How does a small protein grip a surface where charged side chains, which prefer water, lie among greasy ones, which prefer burial? This site on the Mut7-C RNAse domain-containing protein from Thermoprotei poses that problem, mixing arginines and lysines with prolines, aliphatic residues and aromatic rings.

Target sequence: MARVVVDTMLGNLARWLRVLGVDVEYSRKFTDNEVLSCAYREGRAVITKDLGLHRRALKMGLKSVYIPPDVVDVAEMLVIVARELGISIRFDRGNTRCPICNTRLSMVSRAQVSTIVPPEVLNKYETFWYCPKCHKAYWQGNHWKTIIDVIERARSRLKRD

Starting minibinder, 63 residues: MELTPEEFEELLKEGLIEAWGYPNYLIFYNKDGEEEKEVEAYVSDDGKVFFDKKEYLEYFKKQ

This is the structural model for those sequences.
């Protein structure tokens, strides 16, 4: 699976790609030079809305995906990335990453998060993920419907080729 | 500072906020689509946003 570094304007895309299991380097504080350095040192493709940064990456021999500035829908961004880098737009319970820190998430039992998650949530949901680096729990709550909607819109558009 | 469920839902629909994990990591966007700030918060099941854990837990107990 491709590994990527994403420019500072695409933080939402970075977090969505992590949920889809992609190894994504992202920092709100990266300069253009730091993005390129990260890509070169770690063998990552660049994803950027900045045409100048895109052209610089290509001149350095790096893979680079350009997201046109008028593309604002993350589902459409996911399609562009999937076509160019061959990334699957499918949520896999066993292959997902923390959207915040990129650490691989473990699916955990209710018992394993019982001291972290409020009792009312524990009573409502059975499946949790946990990030040991951020110390954050995740579950398929009310906001999960939005995530699935975005993924399905992207999958539908990708199938149209 | 608090957000009502209606305010939070509207920000989500407009792409002006993201919320991830528990405790929630909130990311706010400005009108130019740039990330403006990041804060830790607590979002209830009904979509109310608390920035104080004690107030969040008390809210849950009243439900």

All structures and outcomes here are computed, and none has been checked by experiment. Each variant mutates the parent, meaning the best binder so far, and its mutations are carried forward only if it improves on that parent.

What happens with methionine in place of Tyr22 and arginine in place of Phe60? The binder's loop residue Tyr22 rests against target Ile116, Val117, Pro118 and Trp139 and shares a backbone hydrogen bond with Ala137. Phe60, in the binder's second helix, meets target Pro118 and Glu120.

Result: A large predicted loss. The variant cannot be placed reliably on the target, so its contacts are unknown. Removing both rings from around target Pro118 may cost too much nonpolar contact.

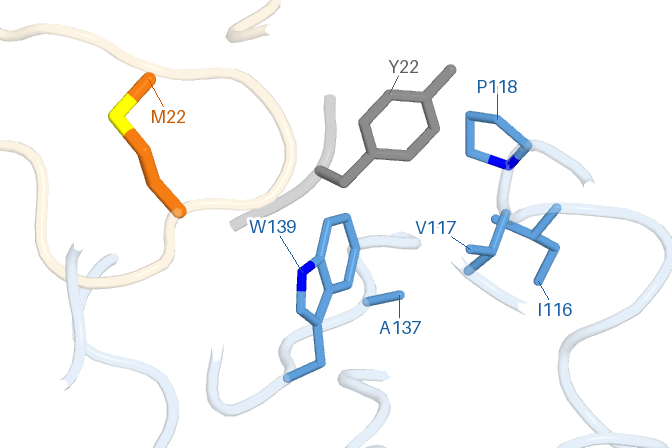
Methionine in place of Tyr22, overlaid on the parent's pose near target Ile116, Pro118 and Trp139, with the old side chain gray, the new one orange and target residues blue. These views use one predicted model apiece and draw its polar contacts as dashes; only those that persist from model to model count as bonds in the text.

How does the binder fare with serine in place of Leu12 and asparagine in place of Glu18? Leu12, in the first helix, grazes target His143. Glu18, on the first strand, lies against target Asn12 and forms a salt bridge with Arg15.

Result: The calculation strongly disfavors the pair and finds no dependable binding arrangement. Asparagine lacks the charge for a salt bridge and serine offers little nonpolar surface, so either could be responsible.

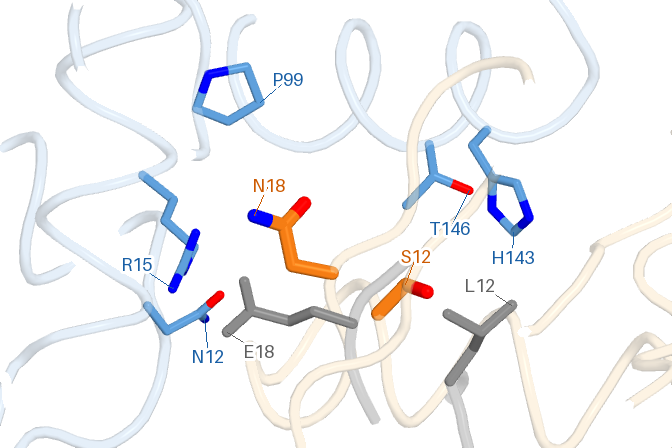
Asparagine in place of Glu18 and serine in place of Leu12, with target Asn12, Arg15 and His143.

What about methionine in place of Phe60 alone, changing the side chain that meets target Pro118 and Glu120?

Result: A predicted gain, and this variant becomes the parent. Met60 keeps the contact with target Glu120, while binder Leu57 now settles against target Pro118. A flexible chain may let the helix fit more comfortably than a rigid ring does.

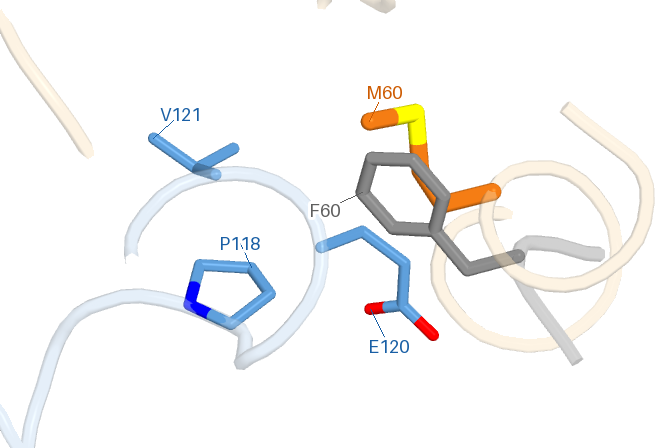
Methionine in place of Phe60, with target Pro118, Glu120 and Val121.

What follows from histidine in place of Tyr29 and glutamine in place of Asp46? Tyr29, on the second strand, hydrogen bonds to target Arg15 and the backbone of Asn12. Asp46, in a binder loop, only brushes target Asn142.

Result: The pair is predicted to diminish binding. His29 scarcely reaches target Arg15 and Gln46 has no lasting contact, although binder Tyr25 and Glu35 gain packing against target Lys136 and Tyr26, respectively. The shorter ring probably cannot span the distance that tyrosine's hydroxyl covers.

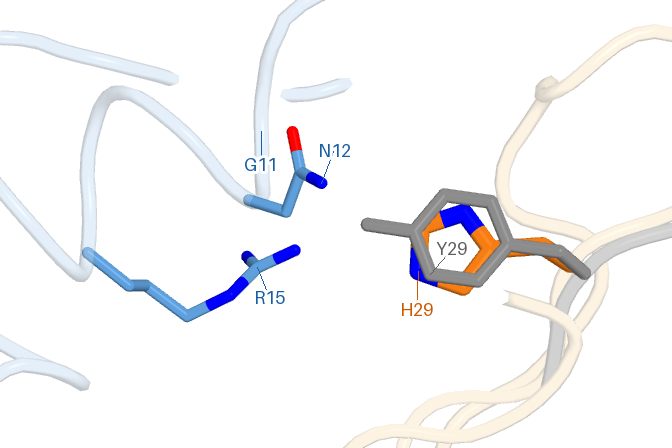
Histidine in place of Tyr29, with target Gly11, Asn12 and Arg15.

What does an extra carbon at each of two positions do, with leucine in place of Val43 and glutamate in place of Asp45? Val43, on the third strand, skims target His143. The loop residue Asp45 forms a salt bridge with target Lys124 and a backbone hydrogen bond to Asn142.

Result: The calculation favors this variant, making it the new parent. Leu43 and binder Ala19 now pack against target His143. Glu45 keeps both earlier interactions, adds hydrogen bonds to target Tyr125 and Trp139, and leans on Tyr125. Longer reach plausibly helps, though the two contributions cannot be separated.

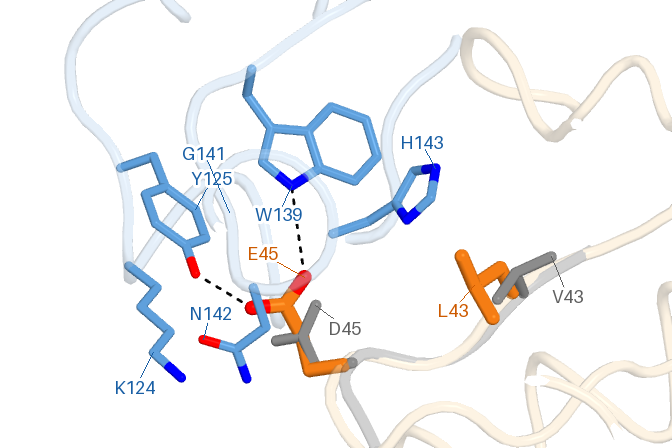
Glutamate in place of Asp45 and leucine in place of Val43, with target Lys124, Tyr125, Trp139 and His143.

How about phenylalanine in place of Tyr22 and isoleucine in place of Lys61? Tyr22 covers target Ile116, Val117, Pro118 and Trp139, while Lys61, in the second helix, lightly touches target Glu120.

Result: A predicted loss. Phe22 keeps most of the packing and the backbone bond to target Ala137 but loses Val117, and Ile61 makes no consistent contact. The tyrosine hydroxyl may help fill this patch, though putting a branched, greasy residue in the helix could also contribute.

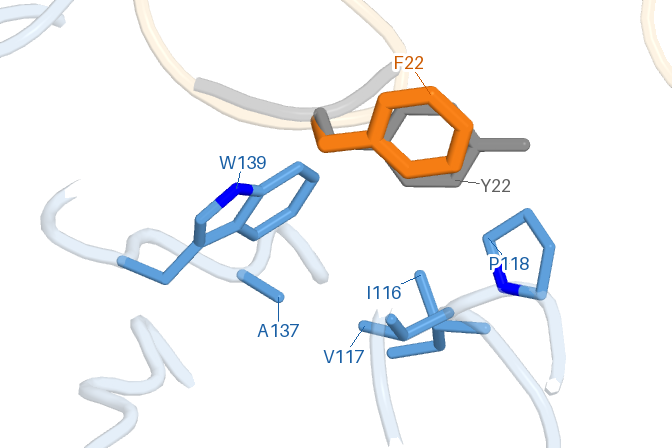
Phenylalanine in place of Tyr22, with target Ile116, Val117, Pro118 and Trp139.

What comes of glutamine in place of Ile27 and serine in place of Glu35? Ile27, on the second strand, lies against target Arg15. Glu35, in a loop, makes salt bridges with target Arg15 and Arg28 and a hydrogen bond to Tyr26.

Result: Predicted binding diminishes sharply. Gln27 still packs against target Arg15 and adds a hydrogen bond to it, but Ser35 only grazes Arg28. Contacts shift around target Asn12 and Trp16, and binder Leu12 and Leu43 both lose their packing on target His143. These distant changes suggest that the whole binder sits differently, so the missing salt bridges need not be the cause.

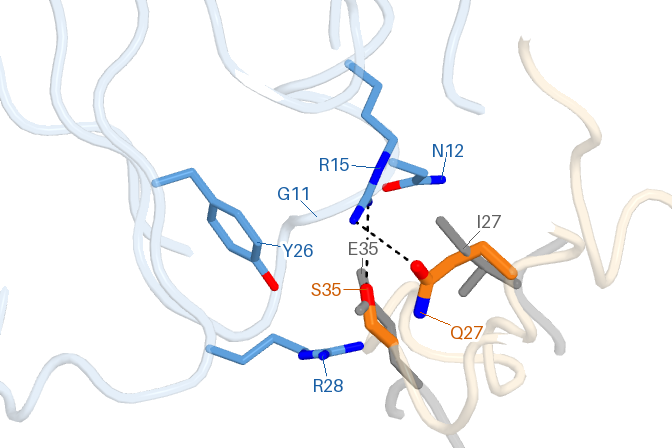
Serine in place of Glu35 and glutamine in place of Ile27, with target Arg15, Tyr26 and Arg28.

What is the effect of isoleucine in place of Trp20 and glutamate in place of Tyr25? From the first strand, Trp20 spans target Arg15, Trp16, Val19, Pro99 and Ile147. From the second, Tyr25 rests on target Ile100.

Result: The variant is heavily disfavored by the calculation. Ile20 reaches only target Arg15, Pro99 and Ile100, while Glu25 lies against Ile100 and Lys136. Binder Leu12 and Ala19 lose their hold on target His143. Isoleucine is probably too small to replace the broad indole ring, although the new charge may share the blame.

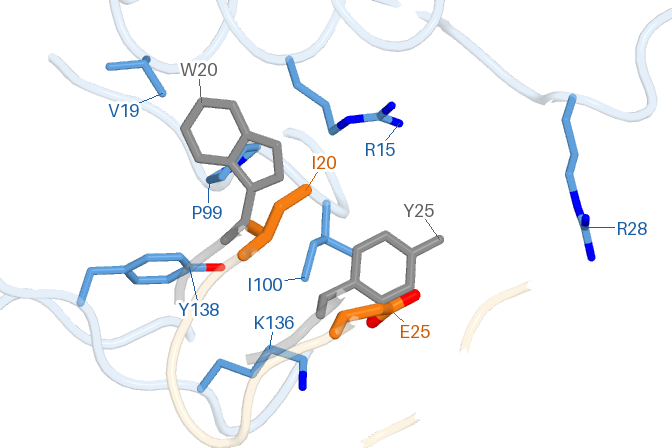
Isoleucine in place of Trp20 and glutamate in place of Tyr25, with target Arg15, Val19, Pro99, Ile100 and Lys136.

What if the binder carries asparagine in place of Glu18 and proline in place of Leu57? Glu18 contacts target Asn12 and pairs with Arg15. Leu57, in the second helix, just brushes target Pro118 in this parent.

Result: The predicted loss is large, with no trustworthy model of the complex. Asparagine gives up the charge pairing, and proline, lacking a backbone amide hydrogen, tends to break helices. Either could explain the outcome.

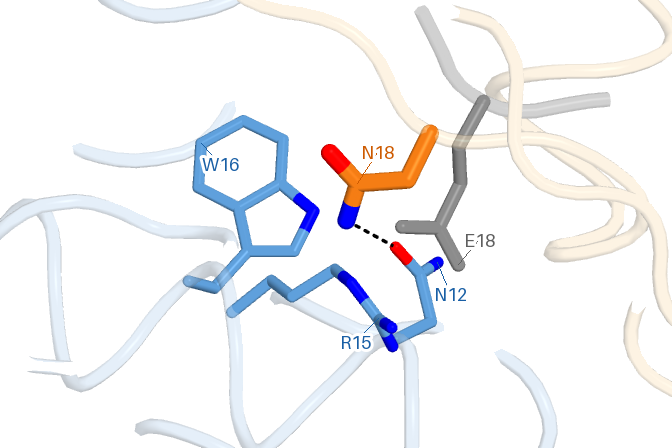
Asparagine in place of Glu18, with target Asn12, Arg15 and Trp16.

Where do serine in place of Leu12 and tyrosine in place of Lys61 lead? Leu12 now packs against target His143, and Lys61 skims target Glu120.

Result: The calculation disfavors them. Ser12 has no stable contact with the target, while Tyr61 remains as marginal as the lysine. Losing leucine's nonpolar cover over the histidine ring seems the likelier cause.

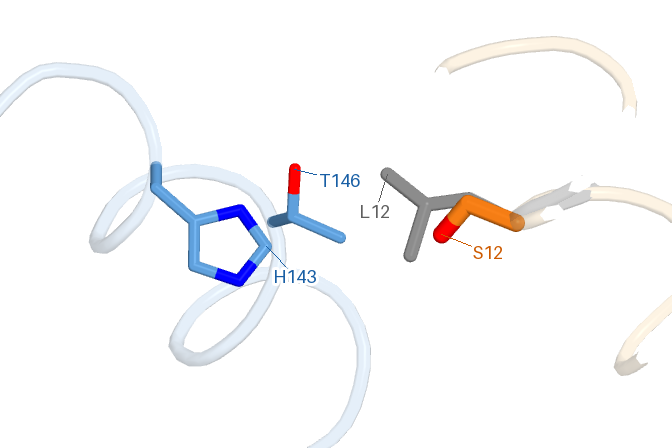
Serine in place of Leu12, with target His143 and Thr146.

How does histidine in place of Tyr22 suit the patch that tyrosine occupies, formed by target Ile116, Val117, Pro118 and Trp139?

Result: This mutation is predicted to diminish binding. His22 retains target Pro118, Trp139 and the backbone bond to Ala137, but trades packing on Ile116 and Val117 for a hydrogen bond to the Ile116 backbone. Binder Leu12 and Ala19 also let go of target His143. A smaller, more polar ring apparently covers this greasy patch less well.

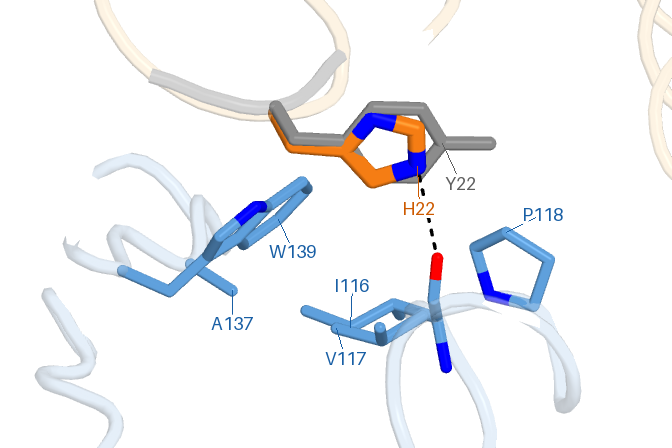
Histidine in place of Tyr22, with target Ile116, Val117, Pro118 and Trp139.

What changes with isoleucine in place of Leu12 and phenylalanine in place of Ile27? Leu12 sits against target His143, and Ile27 against target Arg15.

Result: A large loss is predicted. Ile12 only grazes target His143 and Thr146, while Phe27 contacts Arg15 and Ile100. Binder Tyr25 gains contact with target Lys136, and binder Glu35 loses its bond to target Tyr26. Both replacements are nonpolar, which suggests that shape matters at one or both positions.

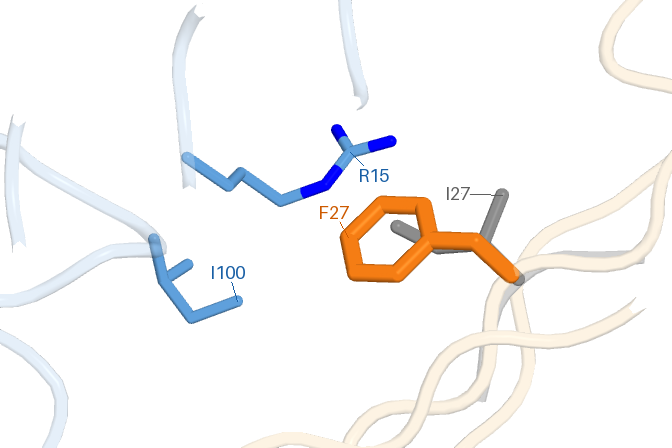
Phenylalanine in place of Ile27, with target Arg15 and Ile100.

What does tryptophan in place of Glu18 do, where the glutamate touches target Asn12 and forms a salt bridge with Arg15?

Result: It is predicted to diminish binding greatly. Trp18 spreads over target Arg15, Trp16, Val19 and Pro99, and the binder gains contacts with target Thr146 and a backbone bond to Asn12. However, the salt bridge is gone, and binder Leu12 and Ala19 leave target His143. The new ring may compete for the surface that binder Trp20 uses. Together with both asparagine variants, this points to a need for negative charge here.

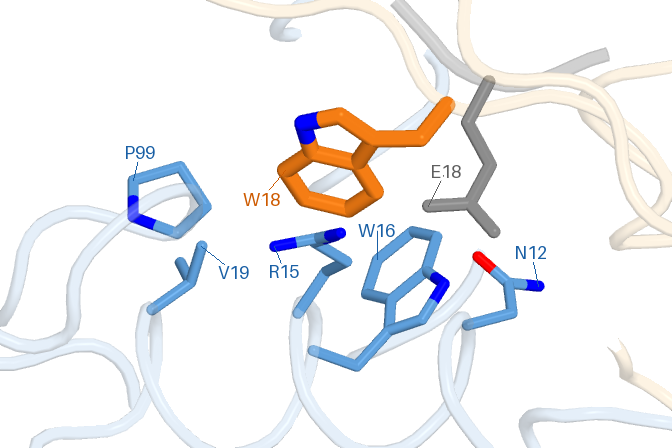
Tryptophan in place of Glu18, with target Asn12, Arg15, Trp16, Val19 and Pro99.

How does a shorter acid fare, with aspartate in place of Glu40? In this parent, Glu40, on the third strand, makes only glancing contact with target Lys136.

Result: A predicted loss. Asp40 forms a salt bridge with target Lys136, so the contacts do not explain the outcome.

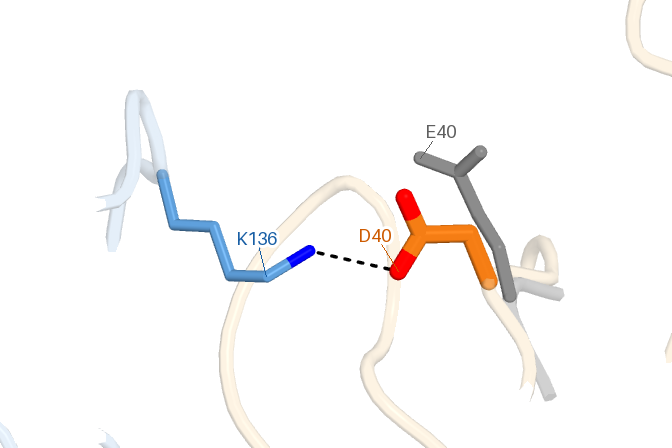
Aspartate in place of Glu40, with target Lys136.

What about arginine in place of Lys13, a residue of the first helix with no persistent target contact?

Result: Predicted binding is essentially unchanged, and the parent keeps its lysine. Arg13 finds no steady partner either, which is probably why exchanging one positive side chain for another matters little.

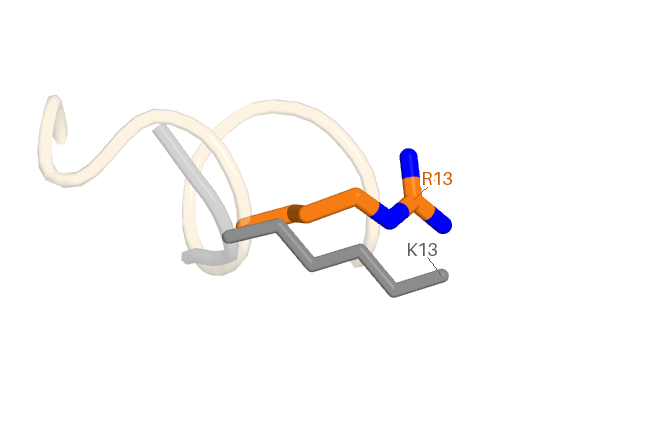
Arginine in place of Lys13, with no target residue near enough to draw.

What happens with alanine in place of Asn24 and valine in place of Glu35? Asn24, on the second strand, brushes target Lys136. Glu35 forms salt bridges with target Arg15 and Arg28 and hydrogen bonds to Tyr26.

Result: The pair is predicted to boost binding and is carried forward. Ala24 and Val35 only graze target Lys136 and Arg28, respectively, so their own contacts do not account for the gain. Binder Glu38 pairs with target Arg28 in this model and may compensate for the missing acid.

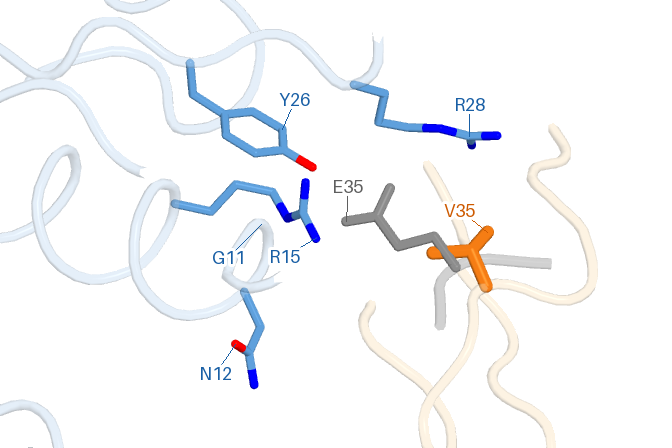
Valine in place of Glu35, with target Arg15, Tyr26 and Arg28.

This variant is the best overall, a large predicted gain over the start with a confidently modelled interface. It carries alanine in place of Asn24, valine in place of Glu35, leucine in place of Val43, glutamate in place of Asp45 and methionine in place of Phe60.

Final sequence: MELTPEEFEELLKEGLIEAWGYPAYLIFYNKDGEVEKEVEAYLSEDGKVFFDKKEYLEYMKKQ

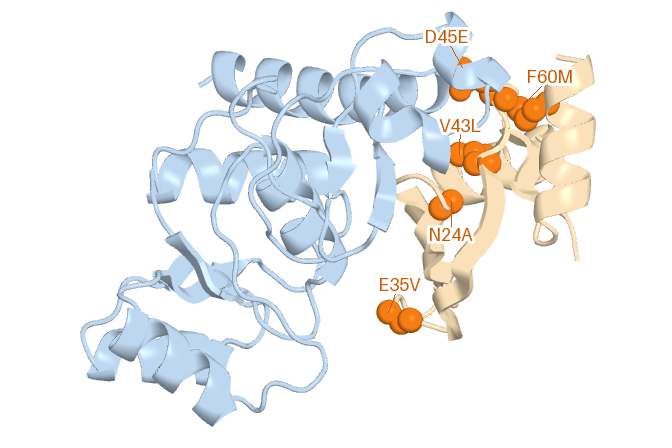
The whole final complex, with the target pale blue, the binder pale orange and side chains that differ from the start as orange spheres.

The predictions favor a binder that surrounds target Arg15 with an acid at position 18, an aliphatic side chain at 27 and a long hydrogen bonding ring at 29. They favor large aromatics on the nonpolar patches: binder Trp20 against target Trp16, Val19 and Pro99, and binder Tyr22 against target Ile116 through Pro118 and Trp139. Target His143 is best enclosed by binder Phe8, Leu12, Ala19 and Leu43. Glutamate at binder position 45 reaches target Lys124, Tyr125 and Trp139, and flexible methionine suits position 60 beside target Glu120. Of these preferences, those at 18, 22 and 60 have support from single mutations, while the rest are inferred from paired changes or contacts.

The calculations disfavor shrinking the aromatics at 20 and 22, neutralizing binder Glu18, shortening binder Glu40 and loosening the packing around target His143. They also advise against collecting salt bridges for their own sake, since the acid at binder position 35 is dispensable in the best design.